Mutational analysis of a minibinder against D-alanyl-D-alanine dipeptidase

A phenylalanine on a loop of the target, a bacterial D-alanyl-D-alanine dipeptidase, was the most distinctive residue of the binding site. Side chains from all three helices of a 91-residue minibinder gathered around its ring. All structures and effects reported here rest on computational predictions of the interface, and none was measured.

Target sequence: MPSHLQGTDSMASELVDIQVFIPNIQIDLKYATADNFTGQIVYNFNRCLLLEVTALRLREVQVELETMGLALKVWDGFRPIAAQWKFWELVPDERYVSDPRKGGRHTRGTAVDVTLITKDGQELPMPSDFDDFSEKAHRDFMGASYEAIKNRELLQEIMKKHGFKGCSFEWWHFDLIGWQNYPPIDIIPQ

Starting binder sequence: GEEERNKLKKIVRMAINEFQPDPDGGDDPEEAAQLLFDALKGIAKKFGEIIAEILKEFADMFEASGLPPELIEMVRLAQAKVEELVEKLNQ

Computed backbone of the complex, before any changes:
């Protein structure tokens, strides 16, 4: 299988499968399984895609982590606009197409939700789970164990070093620096 | 019920993340607020009072935590837009 999906514009929209581009990266797409806040499978695909430019920077992160006996686990990457609408199952079936130039972060293939694992696949302790919407999820929350805070800070440091910027209220979320330069991608992966 | 409110709260938080302004990138909190409101408008037509409460809760928590002012402003402006929608629907 090719390492990227065919886009409509070869200059702006090459999504790639990060398991092809980044050896040993682990994937646990929360929205491709029922193990998420909706209790439903939202994605009808089970590959983590990113723009190639994002995937290459994430590969640099993975390589550095491996020198420490660590690796990334990815909880989310490219999120189709249609998947966003599935999260609003309580809303009437009313189609709303946001301006593609003003779409969010995951719809551009420039954002990742990640955590750290050991090389044998065990998640490191972190201040909160992925699905936590309390202050424990905040990047600078200090009410967690020393080990959890240390691991969060390591993730933040390594991601920042390789051209990502963190999110103040979700420690696991990172955007490629310059993400605004890449348009939202309106395709449904296969 | 409580389960339904928790689902709405997670949806709102996801939308906040998706449209949060990037202060280093010069994002306009008012424009971000319009995008956030547009994303929530469908569910706000049915659950607008609850959505406004949830937005207020996030804005209050973010402010108490000292998070970036642009993020807080976006959320409070979106709350005001939802409250305006609710008021209009009740007329």

Each candidate was made from the parent sequence, meaning the best design up to that point, and was compared with it. All mutations were in the binder.

Candidate 1 combined M14F and E18S in the first helix. Met14 had rested against Tyr31, Phe37 and Phe87 of the target, while Glu18 had formed a salt bridge with target Arg79, touched Gly104 and hydrogen-bonded to the backbone of Arg105. The result was a large predicted loss, and the parent sequence was kept. The binder could no longer be placed reliably on the target. A rigid ring may have fitted poorly where flexible methionine lay, and serine lacks the reach and charge of glutamate, but the two effects were not separated.

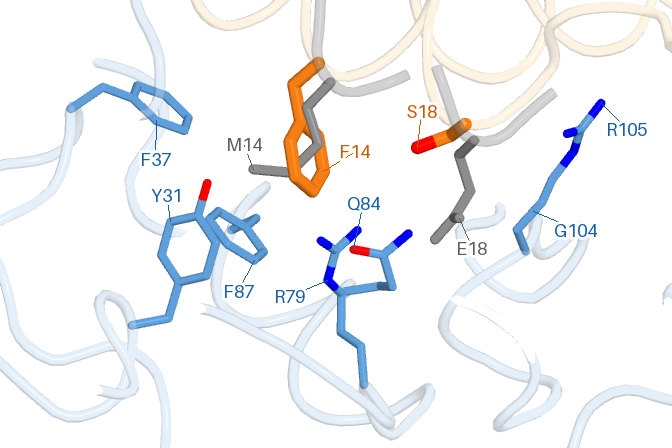
M14F and E18S near target Tyr31, Phe37, Arg79, Phe87 and Arg105, with old side chains in gray, new ones in orange and target residues in blue. Throughout, dashed lines are the polar contacts of just the one model drawn; the text follows the consensus of the predictions, so the two can differ.

Candidate 2 carried I11F in the first helix and L71Y in the third. Ile11 had sat among target Phe37, Phe87 and Trp88, and Leu71 against target Phe169. The modelled interface deteriorated, and both mutations were dropped. Phe11 retained only Trp88, whereas Tyr71 reached target Ser168 as well as Phe169. Binder Lys9 also lost target Phe133, and binder Arg13 ceased to pack against target Glu170 and Trp172. One or both larger rings may have shifted the first helix.

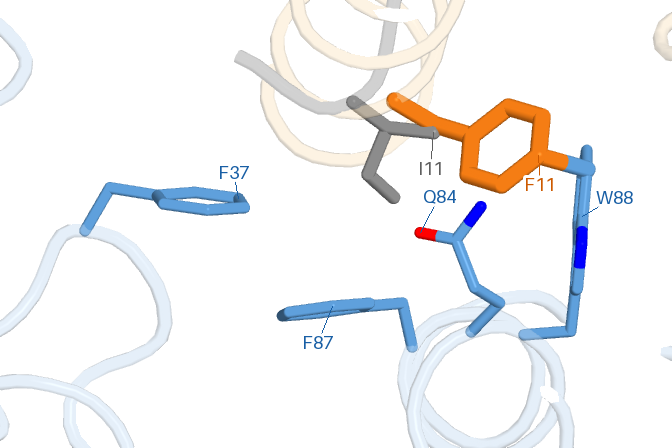
I11F with target Phe37, Gln84, Phe87 and Trp88.

Candidate 3 introduced D38S in the second helix, where the aspartate had made no lasting contact with the target. The prediction hardly moved, so the parent sequence stood. Serine found no stable partner either, suggesting that this charge mattered little in the starting design.

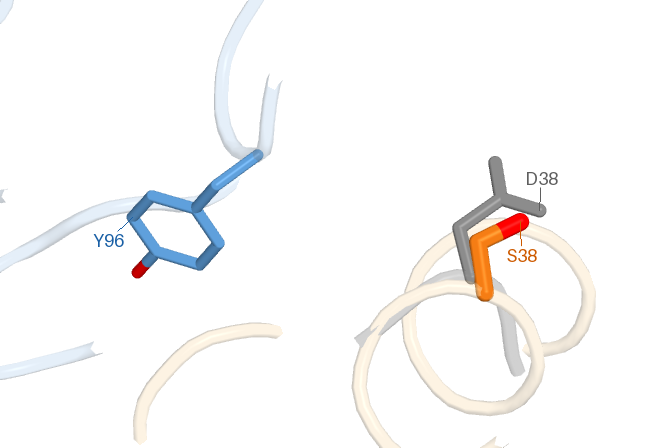
D38S beside target Tyr96.

Candidate 4 paired N6L with K7N early in the first helix. Asn6 had grazed target Phe133, and Lys7 had brushed target Phe37, Thr38 and Glu89. Neither a gain nor a loss was predicted, and the pair was not retained. Leu6 settled against Phe133, while Asn7 kept only a faint contact with Phe37. The added packing may have been too peripheral to count, or was offset by removal of the lysine.

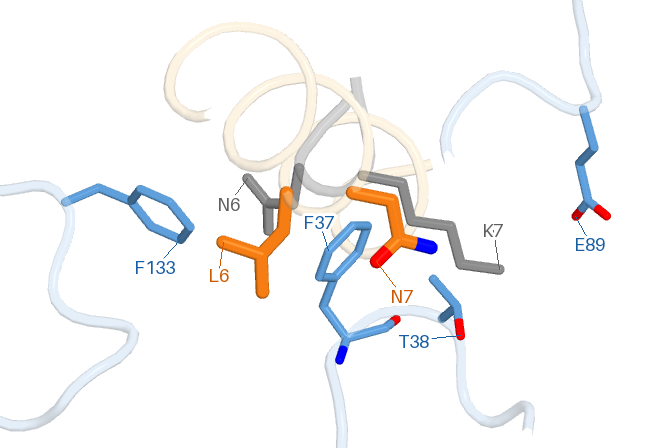
N6L and K7N with target Phe37, Thr38, Glu89 and Phe133.

In candidate 5, P68L replaced a proline that had leaned on target Ser168 from the loop before the third helix. The modelled interface was about as good as before, and proline stayed. Leu68 did not engage the target steadily, although binder Ile11 gained target Leu90 and binder Glu18 gained target His106. The proline contact thus appeared dispensable, or was balanced by these adjustments.

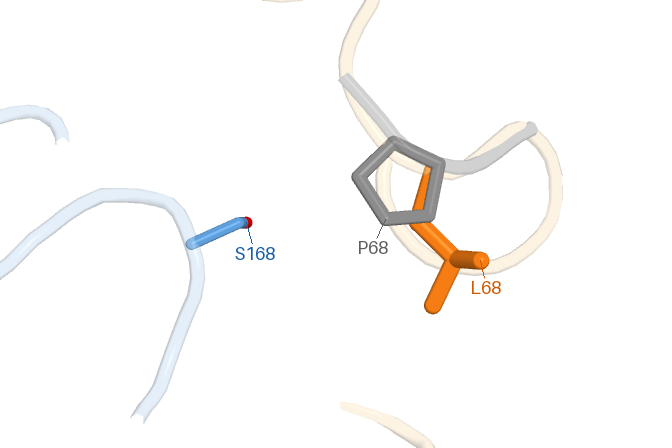
P68L next to target Ser168.

Candidate 6 carried Q20E, just past the first helix. Gln20 had lain against target Arg105 and Phe169, with its backbone hydrogen-bonded to Arg105. A predicted loss followed, and the mutation was discarded. Glu20 kept the backbone bond and the Phe169 contact and added a hydrogen bond to target Ser168, but no longer packed against Arg105. Binder Met14 also parted from target Tyr31, and binder Asn17 from target His173. Since glutamate and glutamine are nearly the same shape, the negative charge was the likely disturbance.

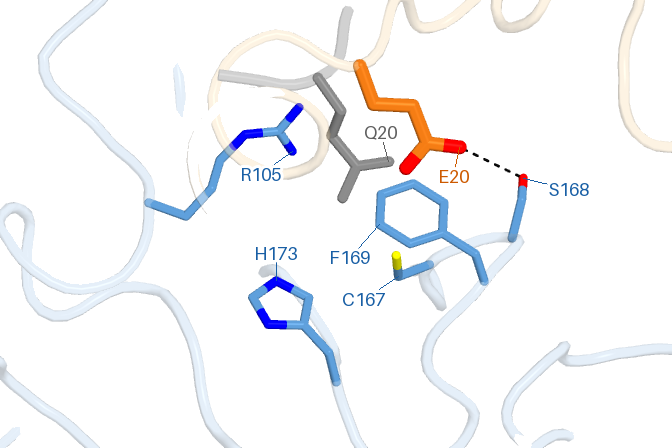
Q20E among target Arg105, Ser168, Phe169 and His173.

Candidate 7 joined N17Y to Q20I. Asn17, in the first helix, had fitted against target Phe169, Glu170 and His173, hydrogen-bonding to the latter two, and Gln20 had touched target Arg105 and Phe169. The modelled interface deteriorated sharply, leaving the parent sequence in place. No dependable arrangement of the complex emerged. Tyrosine was plausibly too large for the space around position 17, although a branched isoleucine could also have strained the loop.

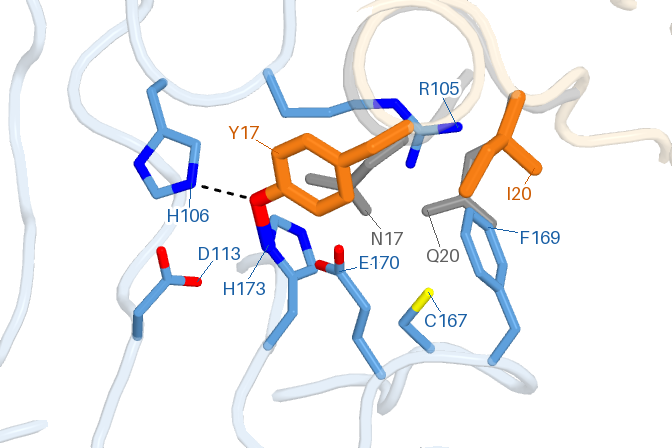
N17Y and Q20I with target Arg105, His106, Phe169, Glu170 and His173.

Candidate 8 carried N6M alone, replacing the asparagine that had lightly touched target Phe133. The predicted effect was neutral, and the mutation was not adopted. Met6 packed against Phe133, and binder Asp22 acquired a hydrogen bond to target Trp179. As with leucine, a closer hydrophobic contact at this edge of the site seemed to add little.

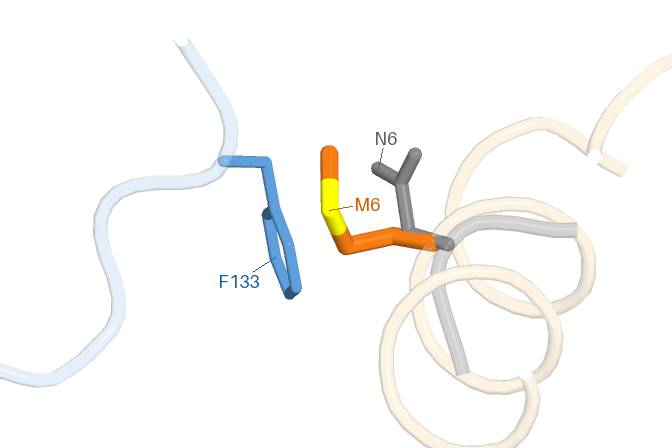
N6M beside target Phe133.

Candidate 9 combined L35E in the second helix with L67K in the following loop. Leu35 had lain along target Lys102, and Leu67 had covered target His138 and Ser168. The predicted loss was large, and neither mutation was kept. The position of the binder became too uncertain for contacts to be assigned. Burying charges in place of leucines probably carried a cost, although either mutation could have been responsible.

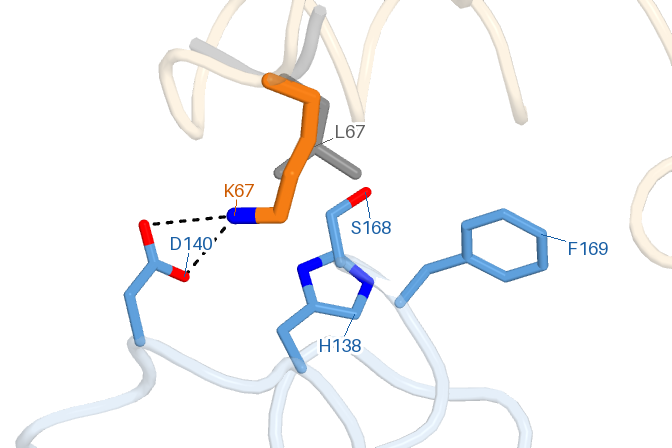
L67K with target His138, Asp140, Ser168 and Phe169.

Candidate 10 brought I43L and S65Y into the second helix. Ile43 had contacted target Trp88 and Val91, while Ser65 had only just reached target Glu135 and His138. The modelled interface improved, and this candidate became the parent sequence. Tyr65 lay against both Glu135 and His138, whereas Leu43 merely skimmed Trp88 and binder Ala39 lost that ring. The broader surface of tyrosine offered a possible explanation, but the mutations were not tested separately.

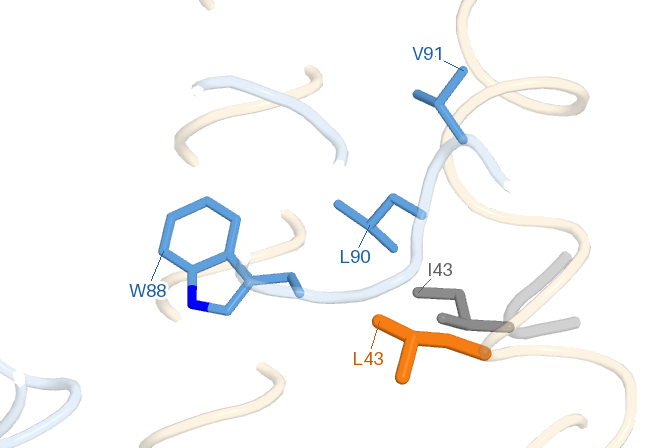
I43L near target Trp88, Leu90 and Val91.

Candidate 11 combined R13M with the reversion Y65S. From the first helix, Arg13 had formed a salt bridge with target Glu170, hydrogen-bonded to the backbone of Asp132 and packed against Phe133, Phe169, Glu170 and Trp172. Tyr65 had covered target Glu135 and His138. The prediction was essentially unchanged, so the parent sequence kept Arg13 and Tyr65. Met13 still touched Phe133 and Phe169, Ser65 hydrogen-bonded to His138, and binder Phe19 and Ala39 gained target Trp88. Much of the value of position 13 may therefore have come from nonpolar packing, and Tyr65 may not have been essential, though opposing effects could have cancelled.

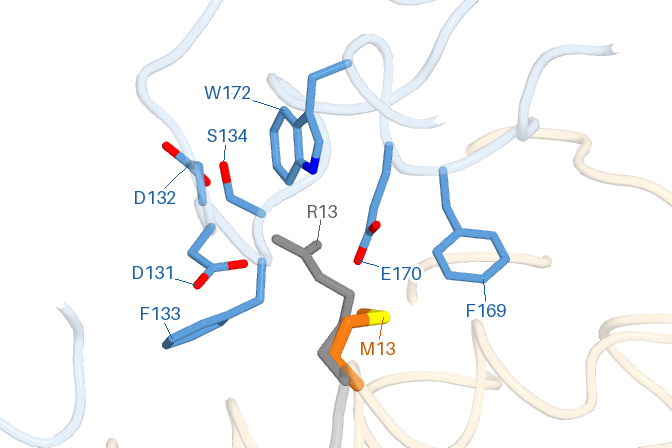
R13M among target Asp132, Phe133, Phe169, Glu170 and Trp172.

Candidate 12 introduced N17V. In the parent sequence, Asn17 had been enclosed by target Phe169, Glu170 and His173, with a hydrogen bond to His173. This single mutation gave a predicted gain and was carried forward. Val17 kept the same neighbours without the hydrogen bond, and binder Glu18 added packing and a backbone hydrogen bond to target Arg105. A compact nonpolar side chain probably filled the space without the cost of stripping water from an amide, a reading also compatible with tyrosine having been too bulky.

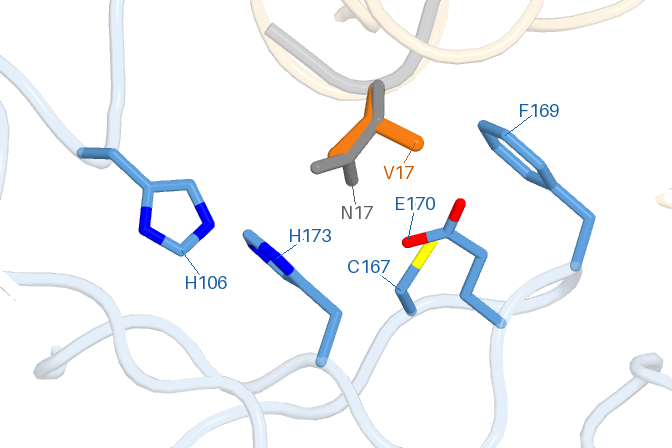
N17V with target His106, Phe169, Glu170 and His173.

Candidate 13 paired R13K with G25Q. Arg13 had hydrogen-bonded to the backbones of target Asp131 and Asp132, lain against Phe133 and Phe169, and paired with Glu170. Gly25, in the loop after the first helix, had scarcely reached target Gln180. The modelled interface improved, and both mutations entered the parent sequence. Lys13 preserved the arginine's contacts except the Asp131 bond, and Gln25 packed against Gln180. Elsewhere, binder Phe19 moved from target Gly103 to Lys102, and binder Leu35 and Leu43 gained target Arg101 and Trp88, respectively. Binder Glu18 lost target Gly104, and binder Asp22 lost its hydrogen bond to target Gln180. The benefit could have come from the slimmer cation, the new loop contact or this wider resettling.

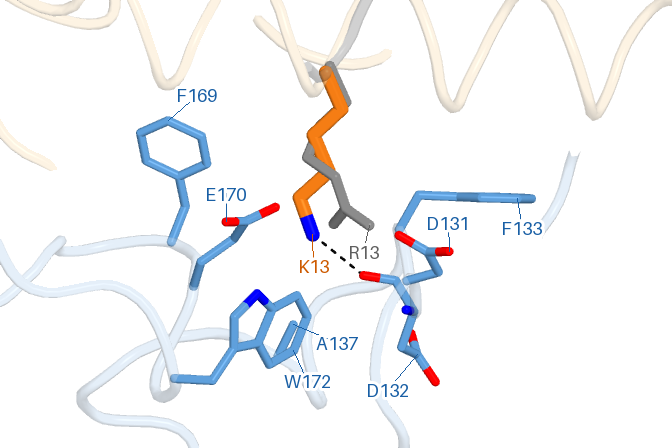
R13K with target Asp131, Asp132, Phe133, Phe169 and Glu170.

Candidate 14 carried Q20M and K41E. Gln20 had still rested on target Arg105 and Phe169, while Lys41, in the second helix, had no persistent target partner. The pair produced a predicted loss and was set aside. Met20 retained the glutamine's contacts, including the backbone hydrogen bond, and added target Cys167, while Glu41 made no stable contact. These contacts did not explain the loss.

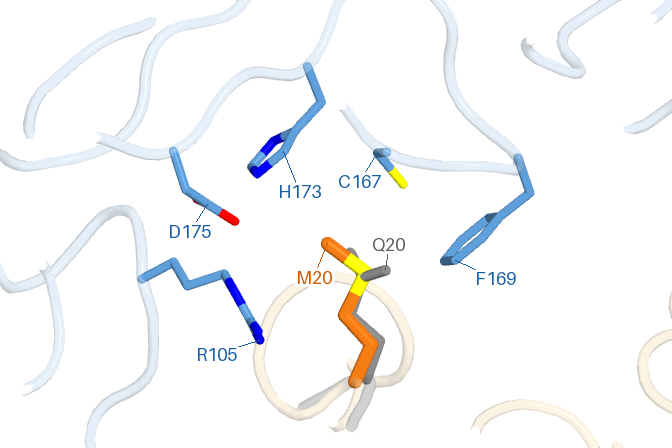
Q20M, one of the paired mutations, with target Arg105, Cys167, Phe169 and His173.

Candidate 15 carried Q20M by itself, replacing the same glutamine at target Arg105 and Phe169. The modelled interface held level, and the parent sequence was retained. Met20 again added target Cys167, binder Lys13 gained a hydrogen bond to the backbone of target Phe169, and binder Asp38 met target Tyr96. An uncharged, flexible replacement was thus tolerated. This implicated K41E in the preceding loss, perhaps through overall electrostatics or the stability of the binder's own fold.

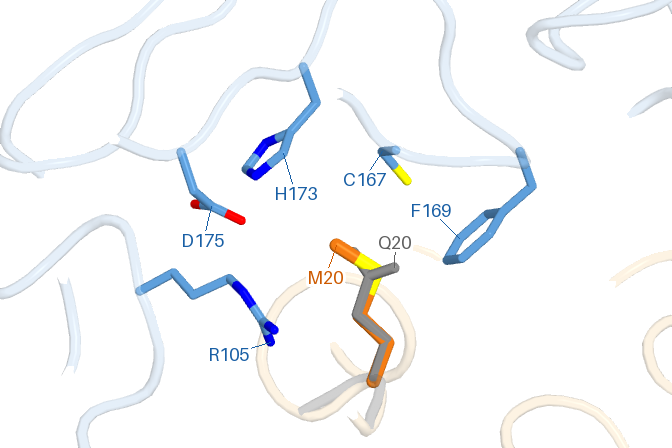
Q20M with target Arg105, Cys167, Phe169, His173 and Asp175.

Candidate 16 introduced A80E in the third helix, where alanine had made no steady contact with the target. No appreciable change was predicted, and the mutation was not taken up. Glu80 likewise lay away from the target, which probably explained why its charge was tolerated.

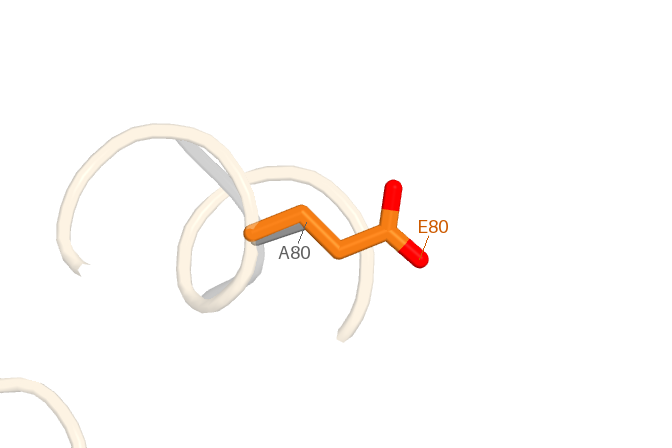
A80E, with no target residue close enough to be drawn.

The best design overall was candidate 13, which carried R13K, N17V, G25Q, I43L and S65Y. It showed a large predicted gain over the starting design, and its interface was modelled with confidence.

Final binder sequence: GEEERNKLKKIVKMAIVEFQPDPDQGDDPEEAAQLLFDALKGLAKKFGEIIAEILKEFADMFEAYGLPPELIEMVRLAQAKVEELVEKLNQ

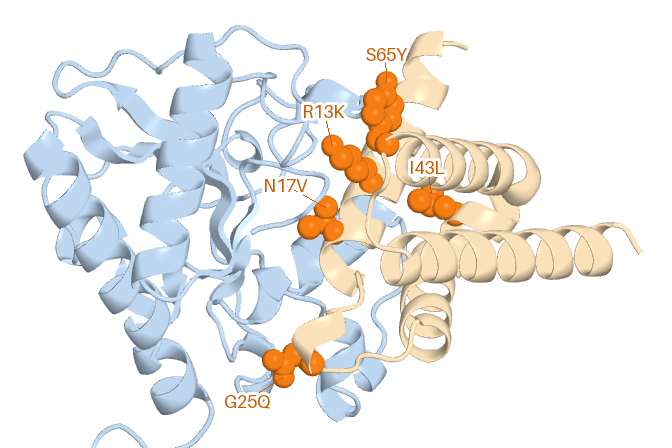
The whole final complex, with the target in pale blue, the binder in pale orange and the side chains that differ from the start as orange spheres.

The predictions favored a binder whose first helix carried the interface. Aliphatic Ile11 and flexible Met14 suited the target's aromatic patch of Tyr31, Phe37, Phe87 and Trp88. Position 13 suited a long side chain lying against target Phe133 and Phe169, with lysine also pairing with Glu170. At position 17, small nonpolar valine gave the only gain traced to a single mutation. Glu18 supplied a salt bridge to target Arg79 and hydrogen bonds to the backbones of Arg105 and His106.

In the adjoining loop, the predictions favored uncharged glutamine or methionine at position 20, while binder Asp22 and Asp24 paired with target Lys165 and binder Gln25 met target Gln180. Hydrophobic binder residues Ile16, Phe62, Leu67 and Leu71 surrounded target Phe169. On the flanks, binder Leu35 lay along target Arg101 and Lys102, Leu43 met target Trp88, and Tyr65 covered target Glu135 and His138.

The predictions disfavored glutamate at binder position 20 and probably at 41. They also argued against aromatic replacements at 11, 14, 17 and 71, serine at 18, isoleucine at 20 and charges at 35 and 67, although each of these was tested only as part of a pair. The mutations tried at positions 6, 7, 38, 68 and 80 offered no predicted advantage, even where they added contacts.